A minibinder against a methyltransferase FkbM domain-containing protein

A phenylalanine on the target's N-terminal helix lay at the heart of the site, surrounded by hydrophobic side chains from an 81-residue, four-helix minibinder. The target was a methyltransferase FkbM domain-containing protein from the Patescibacteria group. All structures and binding effects described here are computed estimates that await experimental confirmation.

Target sequence: MNIIQFFHQSFYSFYIKLWAERFFKIKEGQIVIDAGAYLGGFTLYSAKKVGKTGIVIAFEPDPKNLKILKTIIKKSGLKNIILIKKALGNAVKKVKLESADNYSKIVIKTFKNPTVKVKQTTLDKELKKFGIKKVDFIKMNIEGAETNAIKGASLILKNTQHVAISCHSVNGKNTEIEVNSLLKKYGFKTKVLKRKILITDPGHIDVYGVRNKDQTGPDRPAQQNNGKL

Starting binder: MTSEDILLAGMAEFVRRVEAGETSDALRRNLADMIRKVKKAASEGDALAQYFLEFMQDGMRDALKKDDLSPEDRALLRSLF

Modelled complex:
Amino acid sequence: MNIIQFFHQSFYSFYIKLWAERFFKIKEGQIVIDAGAYLGGFTLYSAKKVGKTGIVIAFEPDPKNLKILKTIIKKSGLKNIILIKKALGNAVKKVKLESADNYSKIVIKTFKNPTVKVKQTTLDKELKKFGIKKVDFIKMNIEGAETNAIKGASLILKNTQHVAISCHSVNGKNTEIEVNSLLKKYGFKTKVLKRKILITDPGHIDVYGVRNKDQTGPDRPAQQNNGKL
Amino acid sequence: MTSEDILLAGMAEFVRRVEAGETSDALRRNLADMIRKVKKAASEGDALAQYFLEFMQDGMRDALKKDDLSPEDRALLRSLF
Repeated sequence: MNIIQFFHQSFYSFYIKLWAERFFKIKEGQIVIDAGAYLGGFTLYSAKKVGKTGIVIAFEPDPKNLKILKTIIKKSGLKNIILIKKALGNAVKKVKLESADNYSKIVIKTFKNPTVKVKQTTLDKELKKFGIKKVDFIKMNIEGAETNAIKGASLILKNTQHVAISCHSVNGKNTEIEVNSLLKKYGFKTKVLKRKILITDPGHIDVYGVRNKDQTGPDRPAQQNNGKL
Repeated sequence: MTSEDILLAGMAEFVRRVEAGETSDALRRNLADMIRKVKKAASEGDALAQYFLEFMQDGMRDALKKDDLSPEDRALLRSLF
């Protein structure tokens, strides 16, 4: 590894901490969902953090990204990653996916990309297959499918502690409003933060949700945060 | 402009230049300039700049343990922090 690769990897890791882990630190033994795994940066990062007793479930539908992602997972030697080759939504069906290159997720530019047909599923359906009834953290960046993905996760989100969701403009309307409303309905305390122009798409908005496990007992409402956001 | 803006802009610019295929010398100068600005902010009490430098120092420690860097790159990395 040369010094340029060191800084490139370090900046990516620090960006993950500023965005995905902004309000929640991933710990040993946790169950983490990487919705929109892309090329596996967060998948590998979180898999190392959760260790042998934890697990990462990664969703990536694009065959071009999956080819690279599978290779990276194999080379890592990590055995705590479940890779699901499906898009997330509110129903099981086939959908068209706009395929973006590796660079556009950090600096999102509007341009035409090829489309590919992929399978869509729900979080609830896929997690049920693995017997997963509780999740510690969901990181989601799925390019406008986030509201439908949240609707397809109505069961698991009741037992999810933290979420970090990148929101996008769809038909001239940003998904953050509905994402925020749905997360509050599921008992999360939320924060809505607007990203700076140079890191993401102009006006890109993230919604963070926290559910304090100790606050879901009979003494406290699940919607309250005890100030740890 | 916040320190978060300066850090995120600097990181995005570096990544953009790497992807554009800029020379190693140009990229090293860009890194040195960015780190110098971050060090100044940290010395003035900026908590995010201090956190970034701690994060980078931990990553540097790990990279030096793996012996993956050339002697020149090791010296440069140490000189930046």

Each mutant was made from, and compared with, the parent sequence, meaning the best design up to that point.

The first mutant, L8V+A12K+L27T, changed binder L8 and A12, which rested on target I199, and binder L27, which touched target I4. It was predicted to be about as potent as the parent sequence and was not kept. V8 grazed target I197, K12 met target L198, and T27 still reached target I4, suggesting some tolerance at these positions.

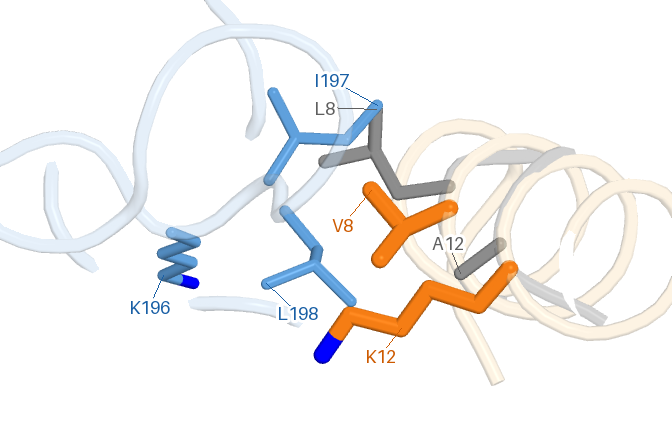
L8V and A12K are overlaid on the old binder, with old side chains gray, new ones orange, and target K196, I197 and L198 blue. Dashes in these pictures mark polar contacts in a single prediction; only those that persist from model to model count as bonds in the text.

M11W+F52V replaced two binder residues that both lay against target F11 and F14. Predicted affinity went down, and no reliable bound arrangement emerged. Tryptophan may have crowded this aromatic patch, or valine may have left it underfilled.

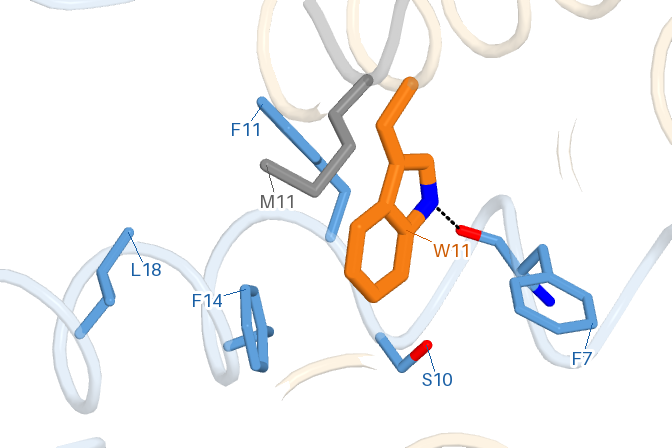
M11W is shown with target F7, S10, F11, F14 and L18.

L8W+Y51Q+F55L altered binder L8, on target I199, along with Y51 and F55, which shared target F14 and K17. With these edits, the binder was expected to bind worse and could not be placed with confidence. The loss of two rings and the added bulk at position 8 were both plausible causes.

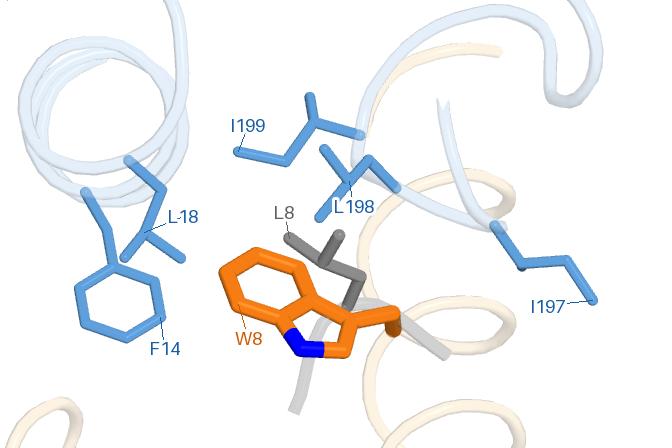
L8W is shown with target F14, L18, I197, L198 and I199.

F14R replaced the binder phenylalanine nestled among target I4, F7, H8 and F11. The mutant's computed affinity decreased, and its position on the target was uncertain. A charged side chain was probably costly to bury in such nonpolar surroundings.

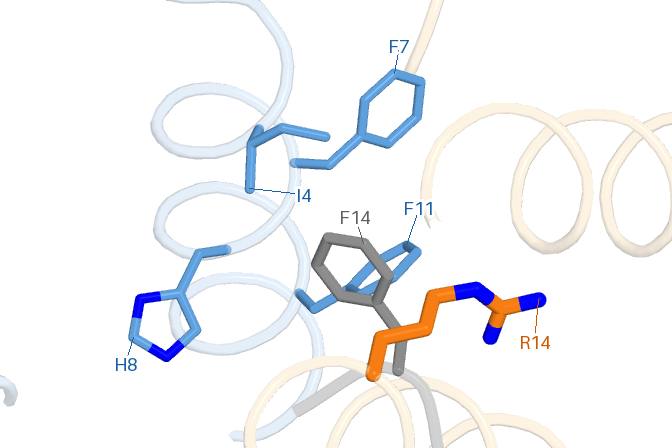
F14R is overlaid on the earlier complex, with target I4, F7, H8 and F11.

E72P changed a residue of the binder's fourth helix that had no lasting contact with the target. The edit left the predicted stability of the complex about the same and was not kept. Proline made no lasting contact either.

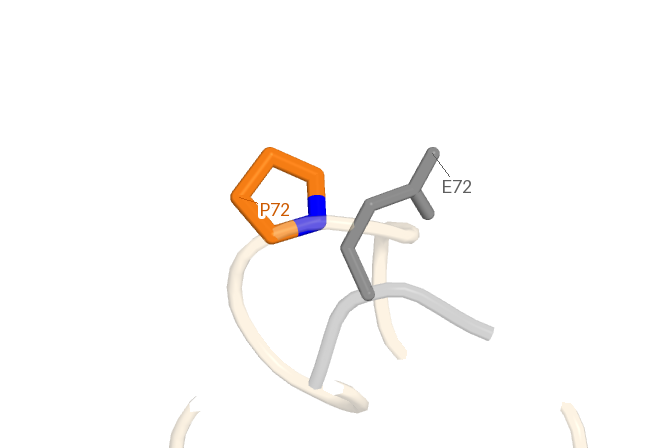
E72P is shown with no target residue close enough to draw.

F14Y+K66E paired another edit of binder F14, amid target I4, F7, H8 and F11, with one at K66, outside the interface. Predicted binding improved, and this mutant became the parent sequence. Y14 stayed against target F7, H8 and F11 and formed a hydrogen bond to the backbone of target I4, a residue that binder V18 now also touched. Adding a hydroxyl while keeping the ring was a likely benefit, although K66E may have contributed.

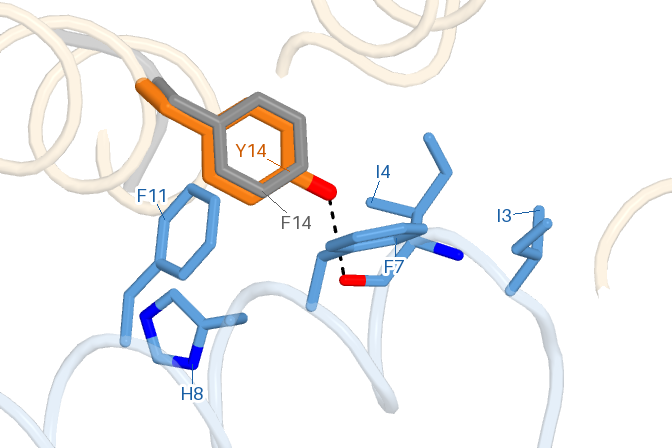
F14Y is shown with target I3, I4, F7, H8 and F11.

D5E+D73S changed binder D5, which now only brushed target K196, and D73, which lay against target I3 and hydrogen-bonded to its backbone. The pair rendered the binder far less potent in the prediction, leaving no dependable model of the complex. Serine may have been too short to reach that backbone, but its effect could not be separated from that of D5E.

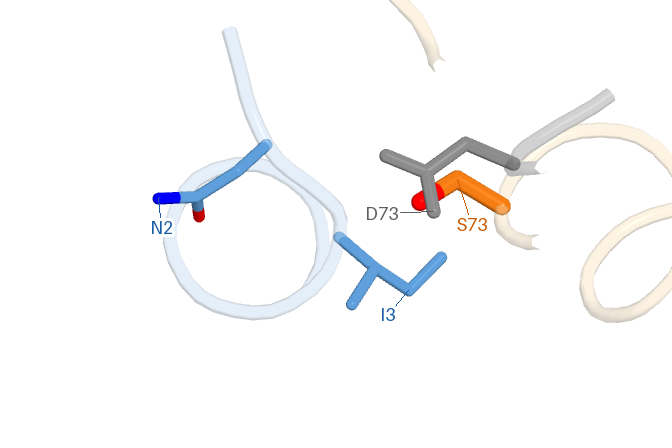
D73S is shown with target N2 and I3.

S24V replaced a serine in the binder's second helix that made no persistent target contact. Predicted affinity fell. Valine lightly touched target I4, while binder V18 lost contact with target H8; these small shifts did not clearly explain the result.

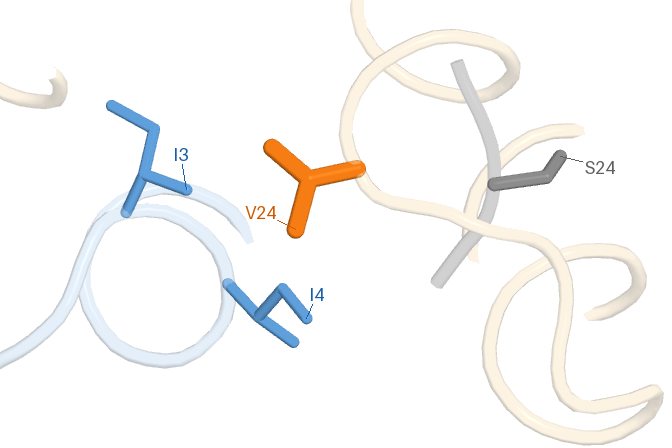
S24V is overlaid on the old binder, beside target I3 and I4.

L31K+F55I changed binder L31, against target F7 and F11, and F55, across target S13, F14 and K17. The mutant was expected to bind far worse and had no trustworthy bound structure. Lysine probably brought charge into the hydrophobic center, and isoleucine may have covered less of the target helix than the ring had.

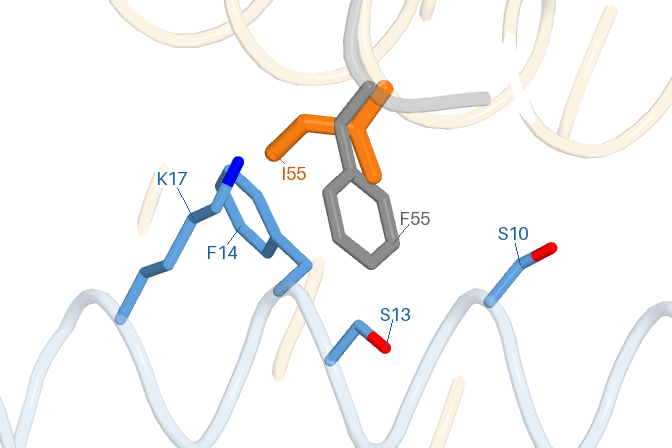
F55I is shown with target S10, S13, F14 and K17.

L31H+F55Y edited the same two binder residues, which faced target F7 and F11 and target S13, F14 and K17, respectively. Computed affinity decreased sharply, again without a reliable placement. Both edits added polar groups, so a cost of burying polarity could account for this mutant, though neither edit was tested alone.

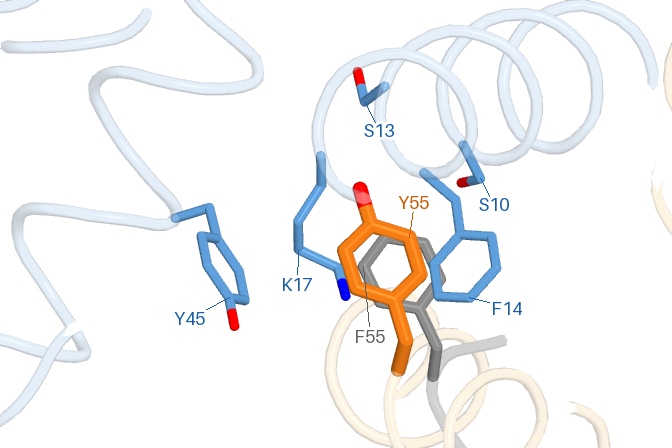
F55Y is shown with target S10, S13, F14, K17 and Y45.

D5E+E19Q altered binder D5, at the edge of target K196, and E19, which touched target H8 and hydrogen-bonded to target Y12. The predicted outcome was a less stable complex. E5 had no lasting contact, Q19 merely grazed target V107, and binder V15 and V18 lost their contacts with target H8, V18 also leaving target I4. The binder's first helix seemed to sit less snugly despite the conservative edits.

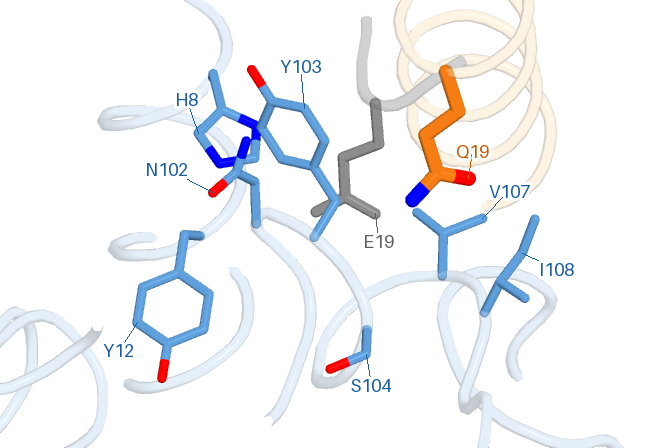
E19Q is shown with target residues including H8, Y12, Y103 and V107.

Y51D replaced a binder tyrosine that leaned on target F14 and K17 and hydrogen-bonded to the lysine. Predicted binding improved greatly, and the edit joined the parent sequence. D51 formed a salt bridge with target K17, and binder F55 gained contact with target Y45. A carboxylate apparently suited the lysine better than a neutral hydroxyl did, and the smaller side chain may have let the nearby ring settle.

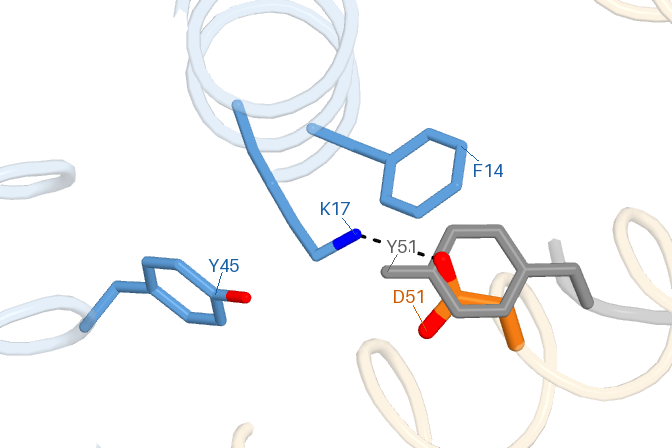
Y51D is shown with target F14, K17 and Y45.

L80F enlarged a binder residue resting on target F7. The mutant was predicted to be about equally potent and was set aside. F80 still met target F7, and binder L76 shifted from target I3 to F7. New contacts with target M1 brought no evident net gain.

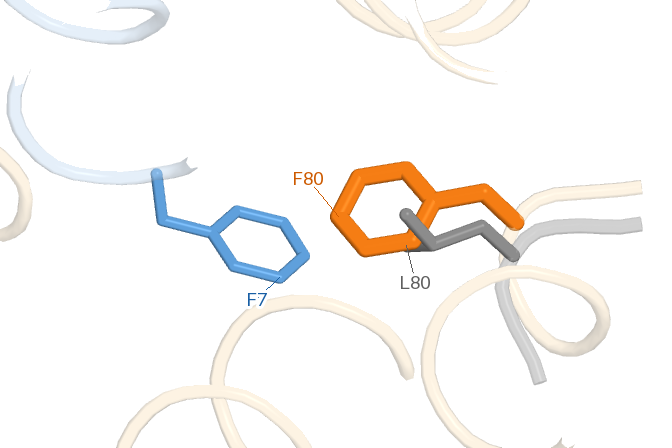
L80F is shown with target F7.

S24V+A49M+M60A changed binder S24, by then just touching target I4, A49, which had no steady contact, and M60, which skimmed target F6. Predicted affinity went up, and all three edits were carried forward. V24 and M49 made no lasting contact, and A60 still skimmed target F6. Elsewhere, binder L7 reached target F14, L8 moved from target I197 to K196, and M11 left target Y15 and I199. The gain may have come indirectly from repacking of the binder's helices, but no single edit could be credited, and S24V alone had been unfavorable in an earlier parent sequence.

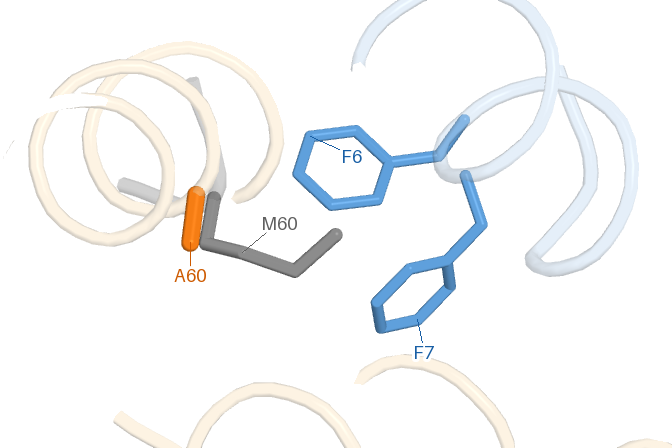
M60A is shown with target F6 and F7.

R16Y+F55Q+A63I altered binder R16, in slight contact with target I199, F55, spread over target S10, S13, F14, K17 and Y45, and A63, on target F6. With these edits, the binder was expected to bind far worse. Y16 lay off the interface, Q55 retained only target F14, and I63 added target M1. Binder M11 and Y14 also lost target F14 and F7, respectively. Removal of the broad ring at position 55 was a likely cause, though unproven.

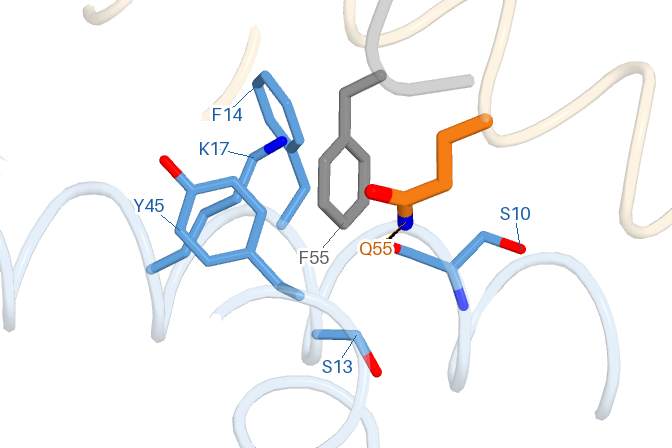
F55Q is shown with target S10, S13, F14, K17 and Y45.

D73R reversed the charge of the binder aspartate that touched target I3 and hydrogen-bonded to its backbone. Modelled binding deteriorated relative to the parent sequence. R73 still touched target I3, but the hydrogen bond was gone, as was the contact between binder L69 and target N2. Aspartate can accept a hydrogen bond from an exposed amide at the start of a helix, a role that arginine, and perhaps serine earlier, appeared unable to fill.

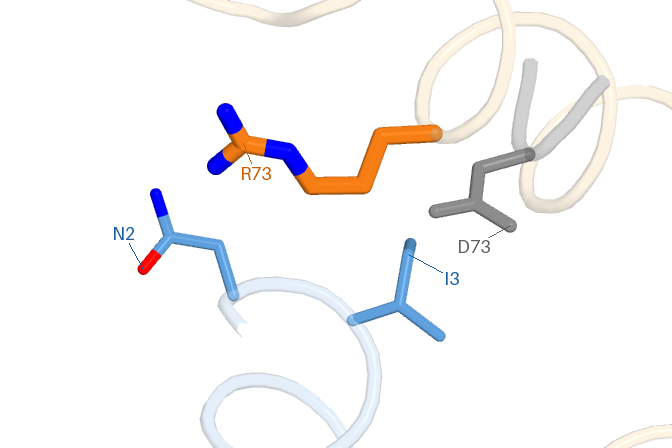
D73R is shown with target N2 and I3.

The best design of the series carried F14Y+S24V+A49M+Y51D+M60A+K66E. It was predicted to bind far better than the starting binder, with a confidently modelled interface.

Final binder: MTSEDILLAGMAEYVRRVEAGETVDALRRNLADMIRKVKKAASEGDALMQDFLEFMQDGARDALKEDDLSPEDRALLRSLF

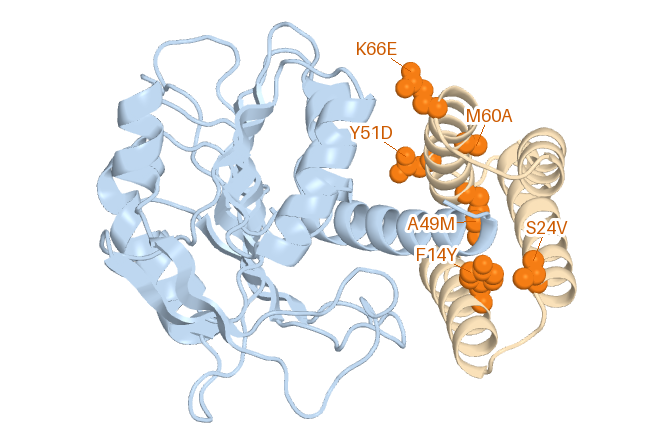
The whole final complex is shown with the target pale blue, the binder pale orange, and side chains that differ from the start as orange spheres.

The predictions favored a hydrophobic cradle around target F7, F11 and F14, built chiefly from binder M11, L31, F52, F55 and M56 and an aromatic ring at binder position 14. Tyrosine served there in the best design, although its backbone hydrogen bond did not persist in the final model. At the rim, they favored short acidic side chains: binder D51 opposite target K17, the clearest gain from a single edit, and D73 at the backbone of target I3. Binder E4, D5 and D62 added salt bridges to target R22, K196 and K48, respectively.

The predictions disfavored arginine at binder positions 14 and 73. Every mutant that replaced binder D5, M11, E19, L31, F52 or F55 also ranked lower, although each carried more than one edit. The edits tried at binder positions 12, 27, 72 and 80 were tolerated without clear benefit. On this evidence, a binder would be expected to do best by keeping charge out of the aromatic center and placing carboxylates around its edge.